Substitutions in a minibinder designed against an MPN domain-containing protein

The target is an MPN domain-containing protein from Bacillota, and the sequence used may represent only one domain of it.

Target sequence: MLWWRRNRREGRPLAAPQRRILIPENIYRRMINHCYEERPLEACGLLVGAAGQVMAGYATDNQARSPVLYRVDDYQLLAAAEEAERRGREITAIYHSHVSSDPVPSQTDIRQATWPEAYYIIISLKGRRPRARAWRIVDGQVSEHRIVIARHYDGEWYDLRRAVQSAGG

Starting binder sequence: DLERMRRWLEAAEARLPRMEPVLAVLRAIQRGIVRLERRGGLSPEVKHAIVQFRLASYQHRKNYRALQRRYRAVRRRYDAERRAANQ

This is the structural model for those sequences.
């Protein structure tokens, strides 16, 4: 009678090997710089890669244009996703900044997380130094994962923000 | 441990074939969208709906590939541990 519940409890998703996201130092620095450039607004963007290794980063517009909320521009998100797929890559992480709070997902962040296979990287600009933490958010359940900064390879950086692209006018 | 892997593998083996017809339908819809885009004249509302469809389609493809990769990894581990337990 309780076969489904017993099997679900005993058949919990298998513990994956300890997860970590490997980010090349040049991408990490660009991501942090982008976050500072957007103050006092939240920044957001995308990290793209394969097999747990980040290979490219994309600065995107925050469609919320808010110091306390973020929303990646849908057209920019789609462009990055389709380019990643053409190269045999995937969106590995979605990042955003917290200007005045710790690098922990808010209830809004948790409720709006719809990419369970991606890391959510939150960069806090509170205090004197930036602090980045990586999270997975699956069906409202939050788990922290390790960021590893790689120095043995570089990634590509793309700035999709419209203000930067239209500044020449 | 072996039993948990076996049950997970059985669930994945049931789920993967059910996801494949959805991928085929999404591909057919995408082909139709490409034809519409080539004609031109799409309203901003229709263009936004196309973006939302393509994002959802991407997520479904990503989820399918992720499940396939995990299935293969768990299958390899299960087979190795099963052999070790039988020795």
């Amino acid at each position: 009678m309780l076969w489904w519940r017993r099997n679900r409890r005993e058949g919990r998703p298998l513990a994956a090997p300890q997860r970590r996201i490997l980010i090349p130092e040049n991408i990490y620095r660009r991501m942090i710089n982008h976050c500072y450039e957007e103050r006092p607004l939240e920044a957001c963007g995308l990290l793209v890669g394969a097999a747990g290794q980040v290979m490219a980063g994309y600065a995107t517009d925050n469609q919320a244009r808010s110091p306390v909320l973020y929303r990646v521009d849908d057209y920019q998100l789609l462009a990055a996703a389709e380019e990643a797929e053409r190269r045999g890559r995937e969106i590995t992480a979605i990042y955003h900044s917290h200007v005045s709070s710790d690098p922990v997902p808010s209830q809004t962040d948790i409720r709006q997380a719809t990419w369970p296979e991606a890391y959510y990287i939150i960069i806090s600009l509170k205090g004197r130094r930036p602090r980045a933490r990586a999270w997975r958010i699956v069906d409202g359940q939050v788990s922290e994962h390790r960021i590893v900064i790689a120095r043995h390879y570089d990634g590509e950086w793309y700035d999709l923000r419209r203000a930067v692209q239209s500044a020449g006018g | 441990d072996l039993e948990r892997m076996r049950r997970w593998l059985e669930a994945a083996e049931a789920r993967l074939p059910r996801m494949e017809p959805v991928l085929a339908v999404l591909r057919a819809i995408q082909r139709g969208i490409v034809r519409l885009e080539r004609r031109g004249g799409l309203s901003p509302e229709v263009k936004h709906a196309i973006v939302q469809f393509r994002l959802a389609s991407y997520q479904h493809r990503k989820n399918y590939r992720a499940l396939q990769r995990r299935y293969r990894a768990v299958r390899r581990r299960y087979d190795a541990e099963r052999r070790a337990a039988n020795q």

The site comprises a helical stretch of the target from Asp74 to Glu85, the strand residues Glu90 and Ile91, and a loop from Thr114 to Glu117. It mixes acidic side chains with hydrophobic ones such as Leu77, Leu78 and Trp115. The 87-residue binder lays its second helix across this surface. All structures and binding outcomes here are computed, and none is measured. Each mutant is made from and compared with the incumbent, the best design so far, which is initially the starting binder.

Changing binder arginine 54 to glutamate is predicted to weaken binding greatly. Both side chains pack against target Leu78, but the glutamate puts a negative charge near target Glu82, and repulsion is a likely cause. Binder His48 gains contact with target Asp74, while binder Tyr58 loses its hydrogen bond to the backbone of target Ile91. The substitution is dropped.

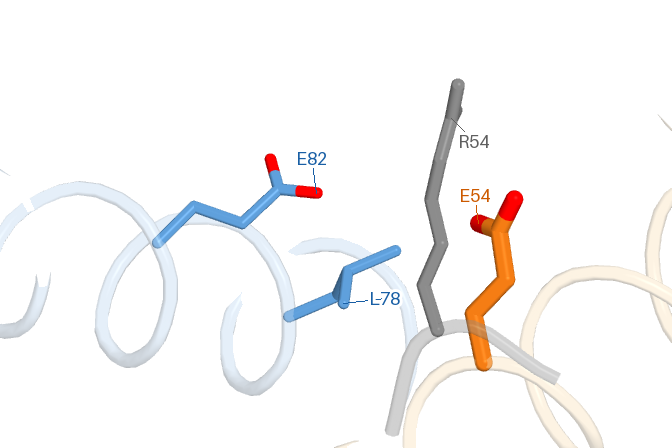
Arginine 54 to glutamate beside target Leu78 and Glu82, with the old side chain gray, the new one orange and target residues blue. Each close-up shows one of several predicted models, with close polar atoms joined by dashes; the discussion ignores those that don't recur across predictions.

Tryptophan 8 to phenylalanine, together with arginine 82 to valine, leaves predicted binding about the same. These binder positions, in the first and second helices respectively, make no lasting contact with the target before or after. Neither substitution is kept.

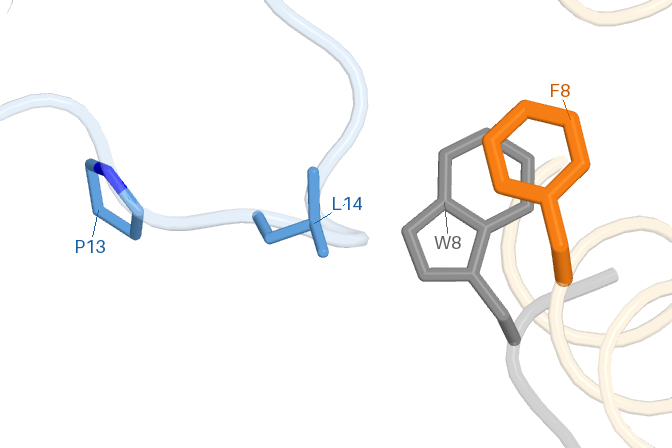
Tryptophan 8 to phenylalanine, with target Pro13 and Leu14.

The mutant combining leucine 55 to lysine with arginine 77 to isoleucine is predicted to bind much more weakly and is rejected. Binder Leu55 rests on target Asp74, Leu77 and Leu78. Lysine keeps these contacts and adds a salt bridge to Asp74, and in the shifted pose binder Arg54 pairs with target Glu82. Binder position 77 only grazes the target in either form, so suspicion falls on the lysine: the cost of placing a charge against two leucines may outweigh the new salt bridges.

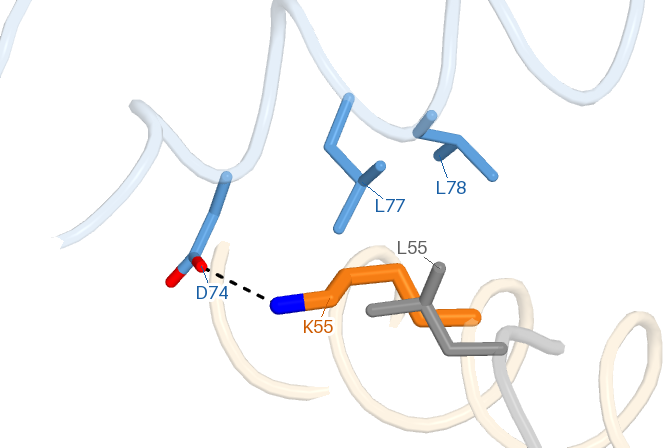
Leucine 55 to lysine, with target Asp74, Leu77 and Leu78.

Arginine 7 to asparagine with arginine 61 to tyrosine makes little predicted difference, and the incumbent stands. Binder position 7 stays clear of the target, while position 61 gives up its salt bridge to target Glu85. The binder resettles, with its Tyr58 hydrogen bonding to Glu85 instead of target Ile91 and its His48 engaging target Tyr75. Binder Gln52 loses its bond to target Asp74, and binder Lys62 its packing on target Glu90. These gains and losses may roughly cancel.

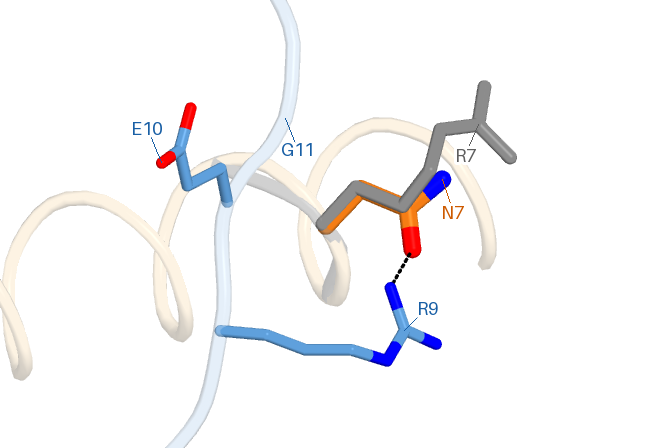
Arginine 7 to asparagine near target Arg9, Glu10 and Gly11, with the old binder superposed on the new pose.

Arginine 7 to aspartate is likewise neutral in the prediction and is not retained. The arginine has no stable target contact and the aspartate merely brushes target Glu10, which probably explains why reversing this charge matters so little.

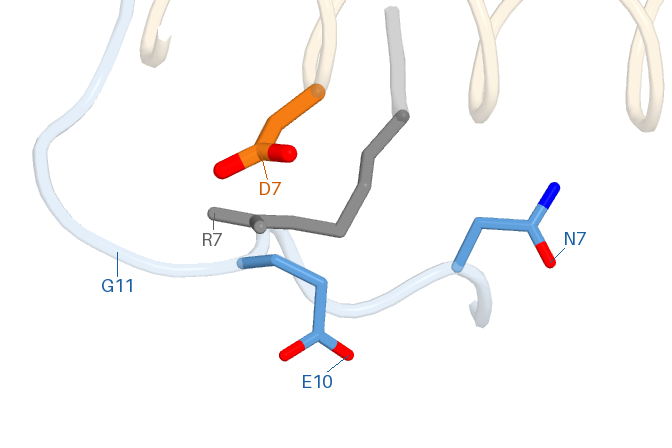
Arginine 7 to aspartate, with target Asn7, Glu10 and Gly11.

Glutamine 52 to asparagine, paired with arginine 70 to valine, is a predicted loss and is discarded. Binder Gln52 hydrogen bonds to target Asp74, whereas asparagine scarcely reaches it. The valine loses the arginine's faint contact with target Leu14, Ala15 and Ala16, and the pose moves. Reduced contact with Asp74 is a plausible cause, although the substitutions are not separated.

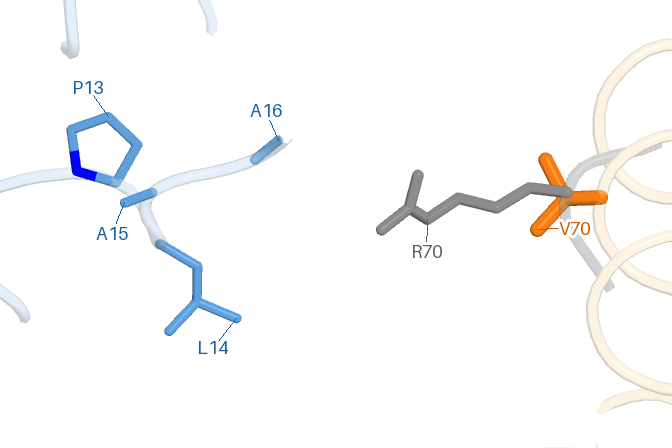
Arginine 70 to valine, with target Pro13, Leu14, Ala15 and Ala16.

With arginine 4 to leucine and arginine 77 to histidine, predicted binding hardly changes. Binder Leu4 and Asp1 now pack on target Arg8, and binder His77 on target Met1 and Trp4, where the old arginines made little or no contact. These additions near the target's N-terminus lie outside the main site and appear to contribute little. The incumbent remains.

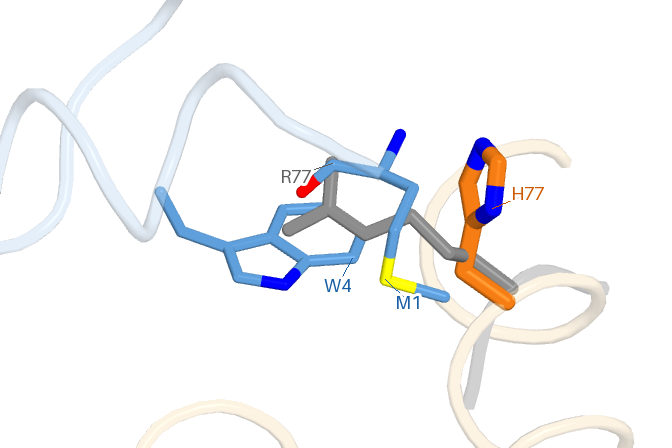
Arginine 77 to histidine beside target Met1 and Trp4, with the old binder superposed on the new pose.

Arginine 77 to glutamine has no appreciable predicted effect and is set aside. It removes only a glancing contact with target Ala15, consistent with this binder position being peripheral.

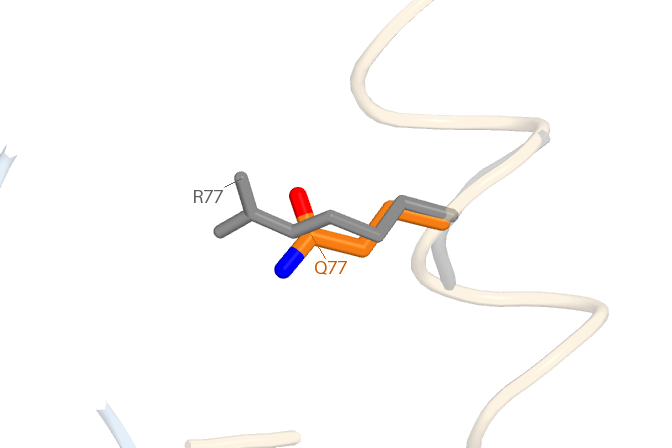
Arginine 77 to glutamine, with the old binder superposed on the new pose and no target residue near enough to draw.

Lysine 62 to glutamine is predicted to strengthen binding, and this mutant becomes the incumbent. The lysine packs on target Glu90 and hydrogen bonds to the backbone of target Ile91. Glutamine keeps the hydrogen bond without the packing, and the pose shifts, bringing binder Arg70 near the like charge of target Arg19. The contacts do not readily explain the gain. One possibility is that a neutral amide serves the backbone bond at a lower cost in shedding water than a charged amine.

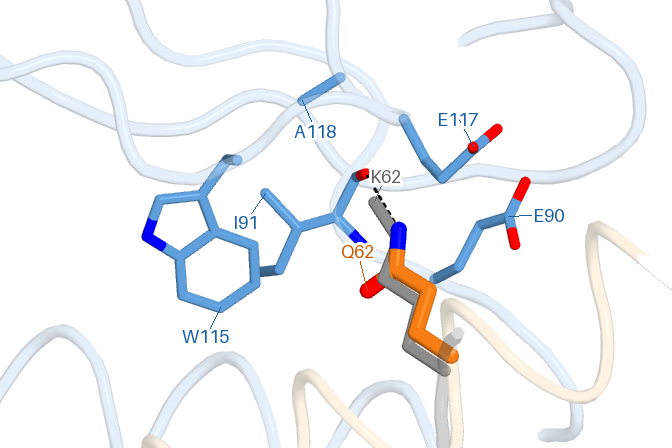
Lysine 62 to glutamine, with target Glu90, Ile91, Trp115 and Glu117.

The mutant carrying glutamine 52 to leucine and leucine 55 to isoleucine is predicted to bind more tightly, and both substitutions join Gln62 in the new incumbent. Binder Leu52 packs against target Asp74 in place of the hydrogen bond, so that bond is evidently not required. Binder Ile55 covers target Asp74, Leu77 and Leu78, as leucine did. The pose adjusts, and binder Arg70 forms a salt bridge with target Glu117. A better hydrophobic fit or that bridge could account for the gain, but neither substitution can be credited alone.

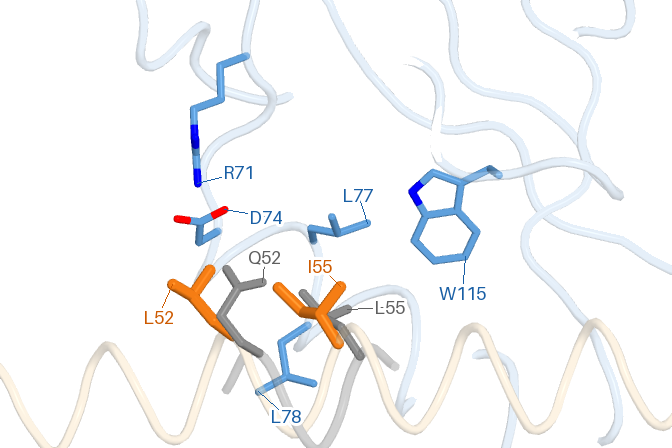
Leucine 55 to isoleucine and glutamine 52 to leucine, with target Arg71, Asp74, Leu77, Leu78 and Trp115.

Serine 57 to alanine with tyrosine 58 to isoleucine leaves predicted binding level and is not adopted. Binder position 57 stays out of contact. Binder Tyr58 packs on target Ala81, Glu85, Ile91 and Trp115 and hydrogen bonds to the Ile91 backbone, whereas the smaller isoleucine reaches only Ala81, Glu82 and Glu85. As the pose shifts, binder Arg61 packs on Glu85 and binder Gln62 on Trp115, perhaps compensating.

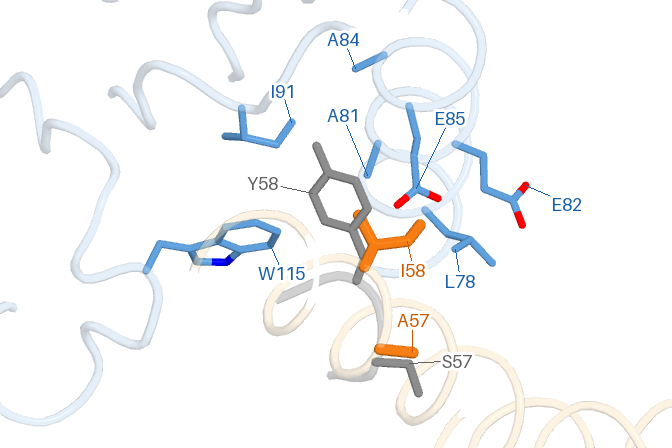
Tyrosine 58 to isoleucine and serine 57 to alanine, with target Ala81, Glu82, Glu85, Ile91 and Trp115.

Histidine 48 to arginine plus alanine 73 to histidine gives neither a predicted gain nor a loss, so the incumbent holds. Binder His48 hydrogen bonds to target Asp74 and packs on target Tyr75. In an altered pose, arginine forms a salt bridge with Asp74 instead but also approaches target Arg71, and repulsion may offset the attraction. Binder position 73 remains uninvolved.

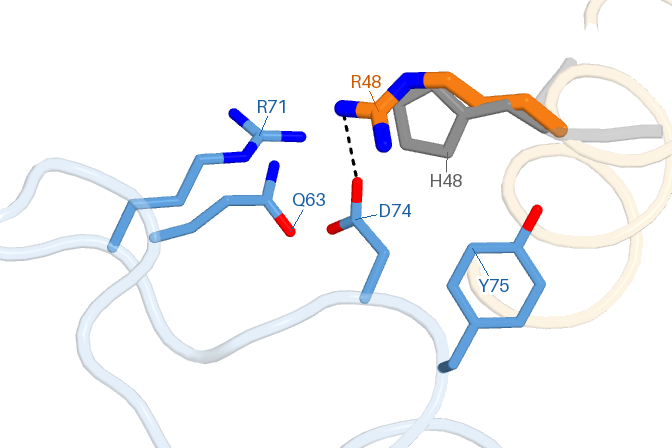
Histidine 48 to arginine, with target Arg71, Asp74 and Tyr75.

Tyrosine 58 to isoleucine on its own is predicted to bind about as well as the incumbent and is not kept. The tyrosine's contacts with target Ile91 and Trp115 again disappear, while the binder moves so that its Gln59 packs on target Thr114 and its Gln62 on Trp115. An aliphatic side chain therefore seems sufficient here.

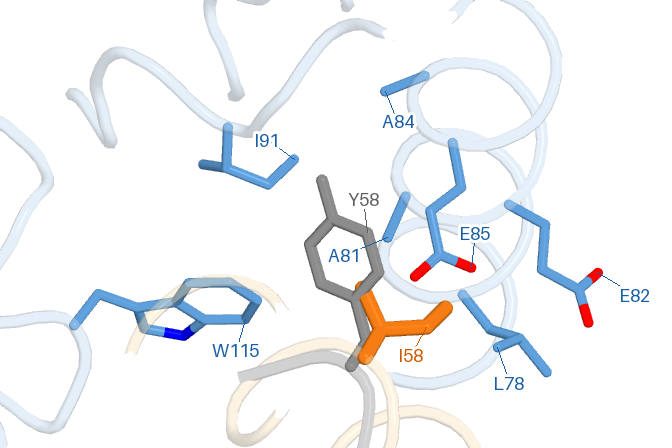
Tyrosine 58 to isoleucine, with target Leu78, Ala81, Glu82, Glu85, Ile91 and Trp115.

Valine 51 to phenylalanine with arginine 61 to methionine is far less likely to bind, by the model, and is rejected. No reliable pose emerges, so new contacts cannot be read. In the incumbent, binder Val51 sits against target Asp74, Tyr75 and Leu78, and binder Arg61 pairs with target Glu85. Since an earlier mutant tolerated losing that salt bridge, crowding by the phenyl ring is the likelier, though unproven, cause.

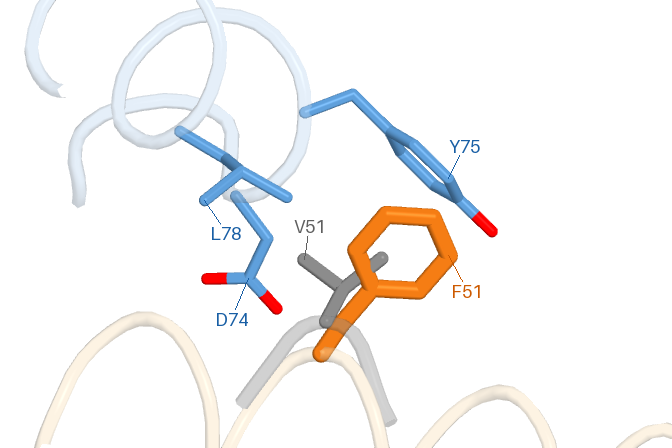
Valine 51 to phenylalanine, with target Asp74, Tyr75 and Leu78.

Arginine 77 to glutamine, now made in the current incumbent, again leaves predicted binding essentially unchanged. The pose shifts, but neither side chain holds a contact with the target, and the arginine stays.

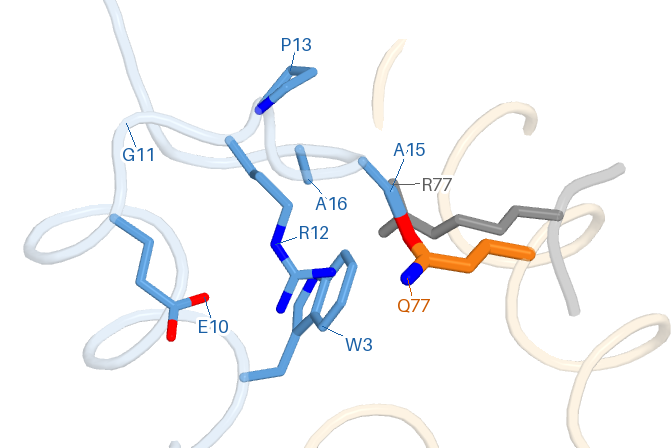
Arginine 77 to glutamine, with target Trp3, Arg12, Pro13 and Ala15.

Tyrosine 58 to aspartate combined with arginine 69 to serine is a large predicted loss and is dropped. The model cannot place this mutant with confidence. It lacks both the ring that packs against target Ala81, Ile91 and Trp115 and the arginine that pairs with target Glu90. Because isoleucine is tolerated at binder position 58, losing the ring alone is an unlikely explanation. A carboxylate in this partly hydrophobic spot beside target Glu85 may be the problem, although the serine could contribute.

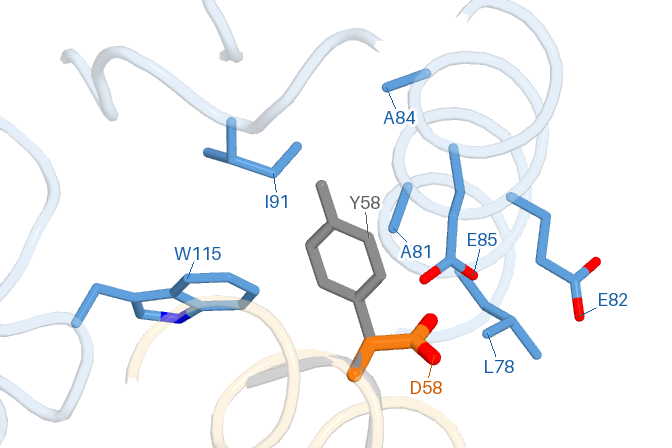
Tyrosine 58 to aspartate, superposed on the earlier design's pose, with target Ala81, Glu82, Glu85, Ile91 and Trp115.

Arginine 69 to glutamine with arginine 70 to tyrosine is about even with the incumbent in predicted binding and does not replace it. The binder's salt bridges to target Glu90 and Glu117 are lost, but so is the proximity of its Arg70 to target Arg19 and Arg136. In the shifted pose, binder Tyr70 packs on target Pro13 and Arg19 and hydrogen bonds to Arg19 and Glu117, which may make up the difference.

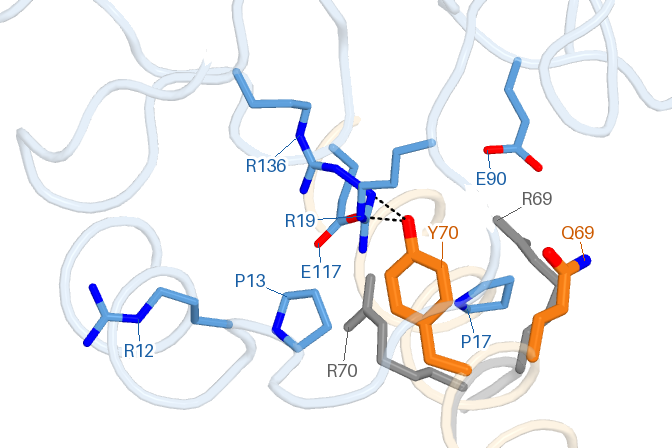
Arginine 70 to tyrosine and arginine 69 to glutamine, with target Pro13, Arg19, Glu90, Glu117 and Arg136.

Valine 74 to isoleucine barely alters predicted binding and is not carried forward. This binder position in the second helix makes no sustained target contact with either side chain.

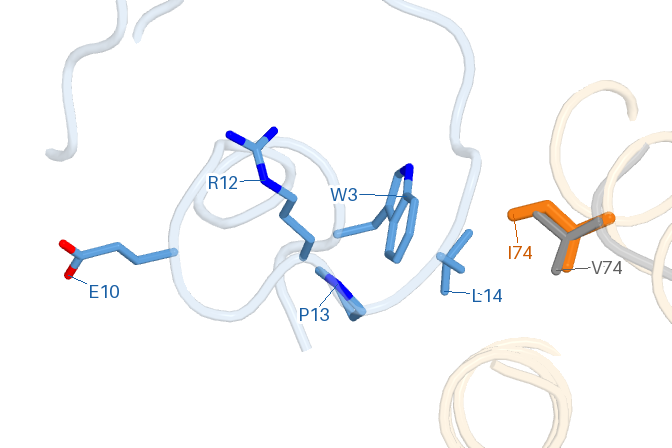
Valine 74 to isoleucine, with target Trp3, Glu10, Arg12, Pro13 and Leu14.

The best design overall carries glutamine 52 to leucine, leucine 55 to isoleucine and lysine 62 to glutamine. It is predicted to bind more tightly than the starting binder, with a confidently modelled interface.

Final binder sequence: DLERMRRWLEAAEARLPRMEPVLAVLRAIQRGIVRLERRGGLSPEVKHAIVLFRIASYQHRQNYRALQRRYRAVRRRYDAERRAANQ

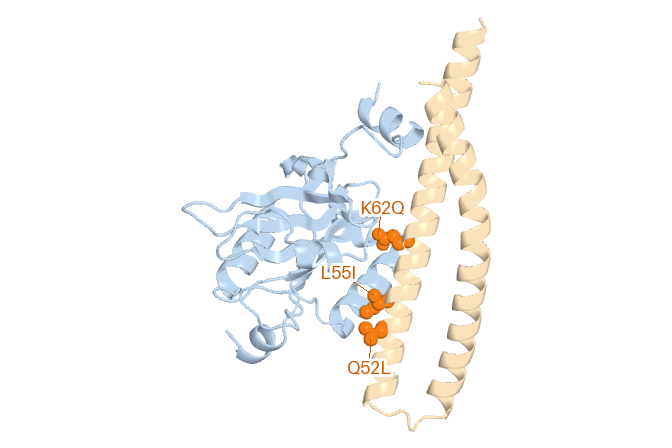
The final complex, with the target pale blue, the binder pale orange and side chains that differ from the start shown as orange spheres.

The predictions favor a binder helix that presents compact hydrophobic side chains, Val51, Leu52 and Ile55, to the target patch formed by Asp74, Tyr75, Leu77 and Leu78. Binder position 58 suits tyrosine or isoleucine against target Ala81. Glutamines at binder positions 59 and 62 hydrogen bond to the backbone of target Thr114 and Ile91, respectively, with glutamine preferred to lysine at 62. Binder arginines 61, 65, 69 and 70 complement target Glu85, Glu90 and Glu117, although those at 61, 69 and 70 appear replaceable when other contacts form. Substitutions tried in the first helix and from binder position 73 onward show no benefit. The predictions argue most directly against glutamate at binder position 54, near target Glu82. On the evidence of double mutants, they also disfavor a bulky ring at 51, lysine at 55, aspartate at 58 and possibly asparagine at 52.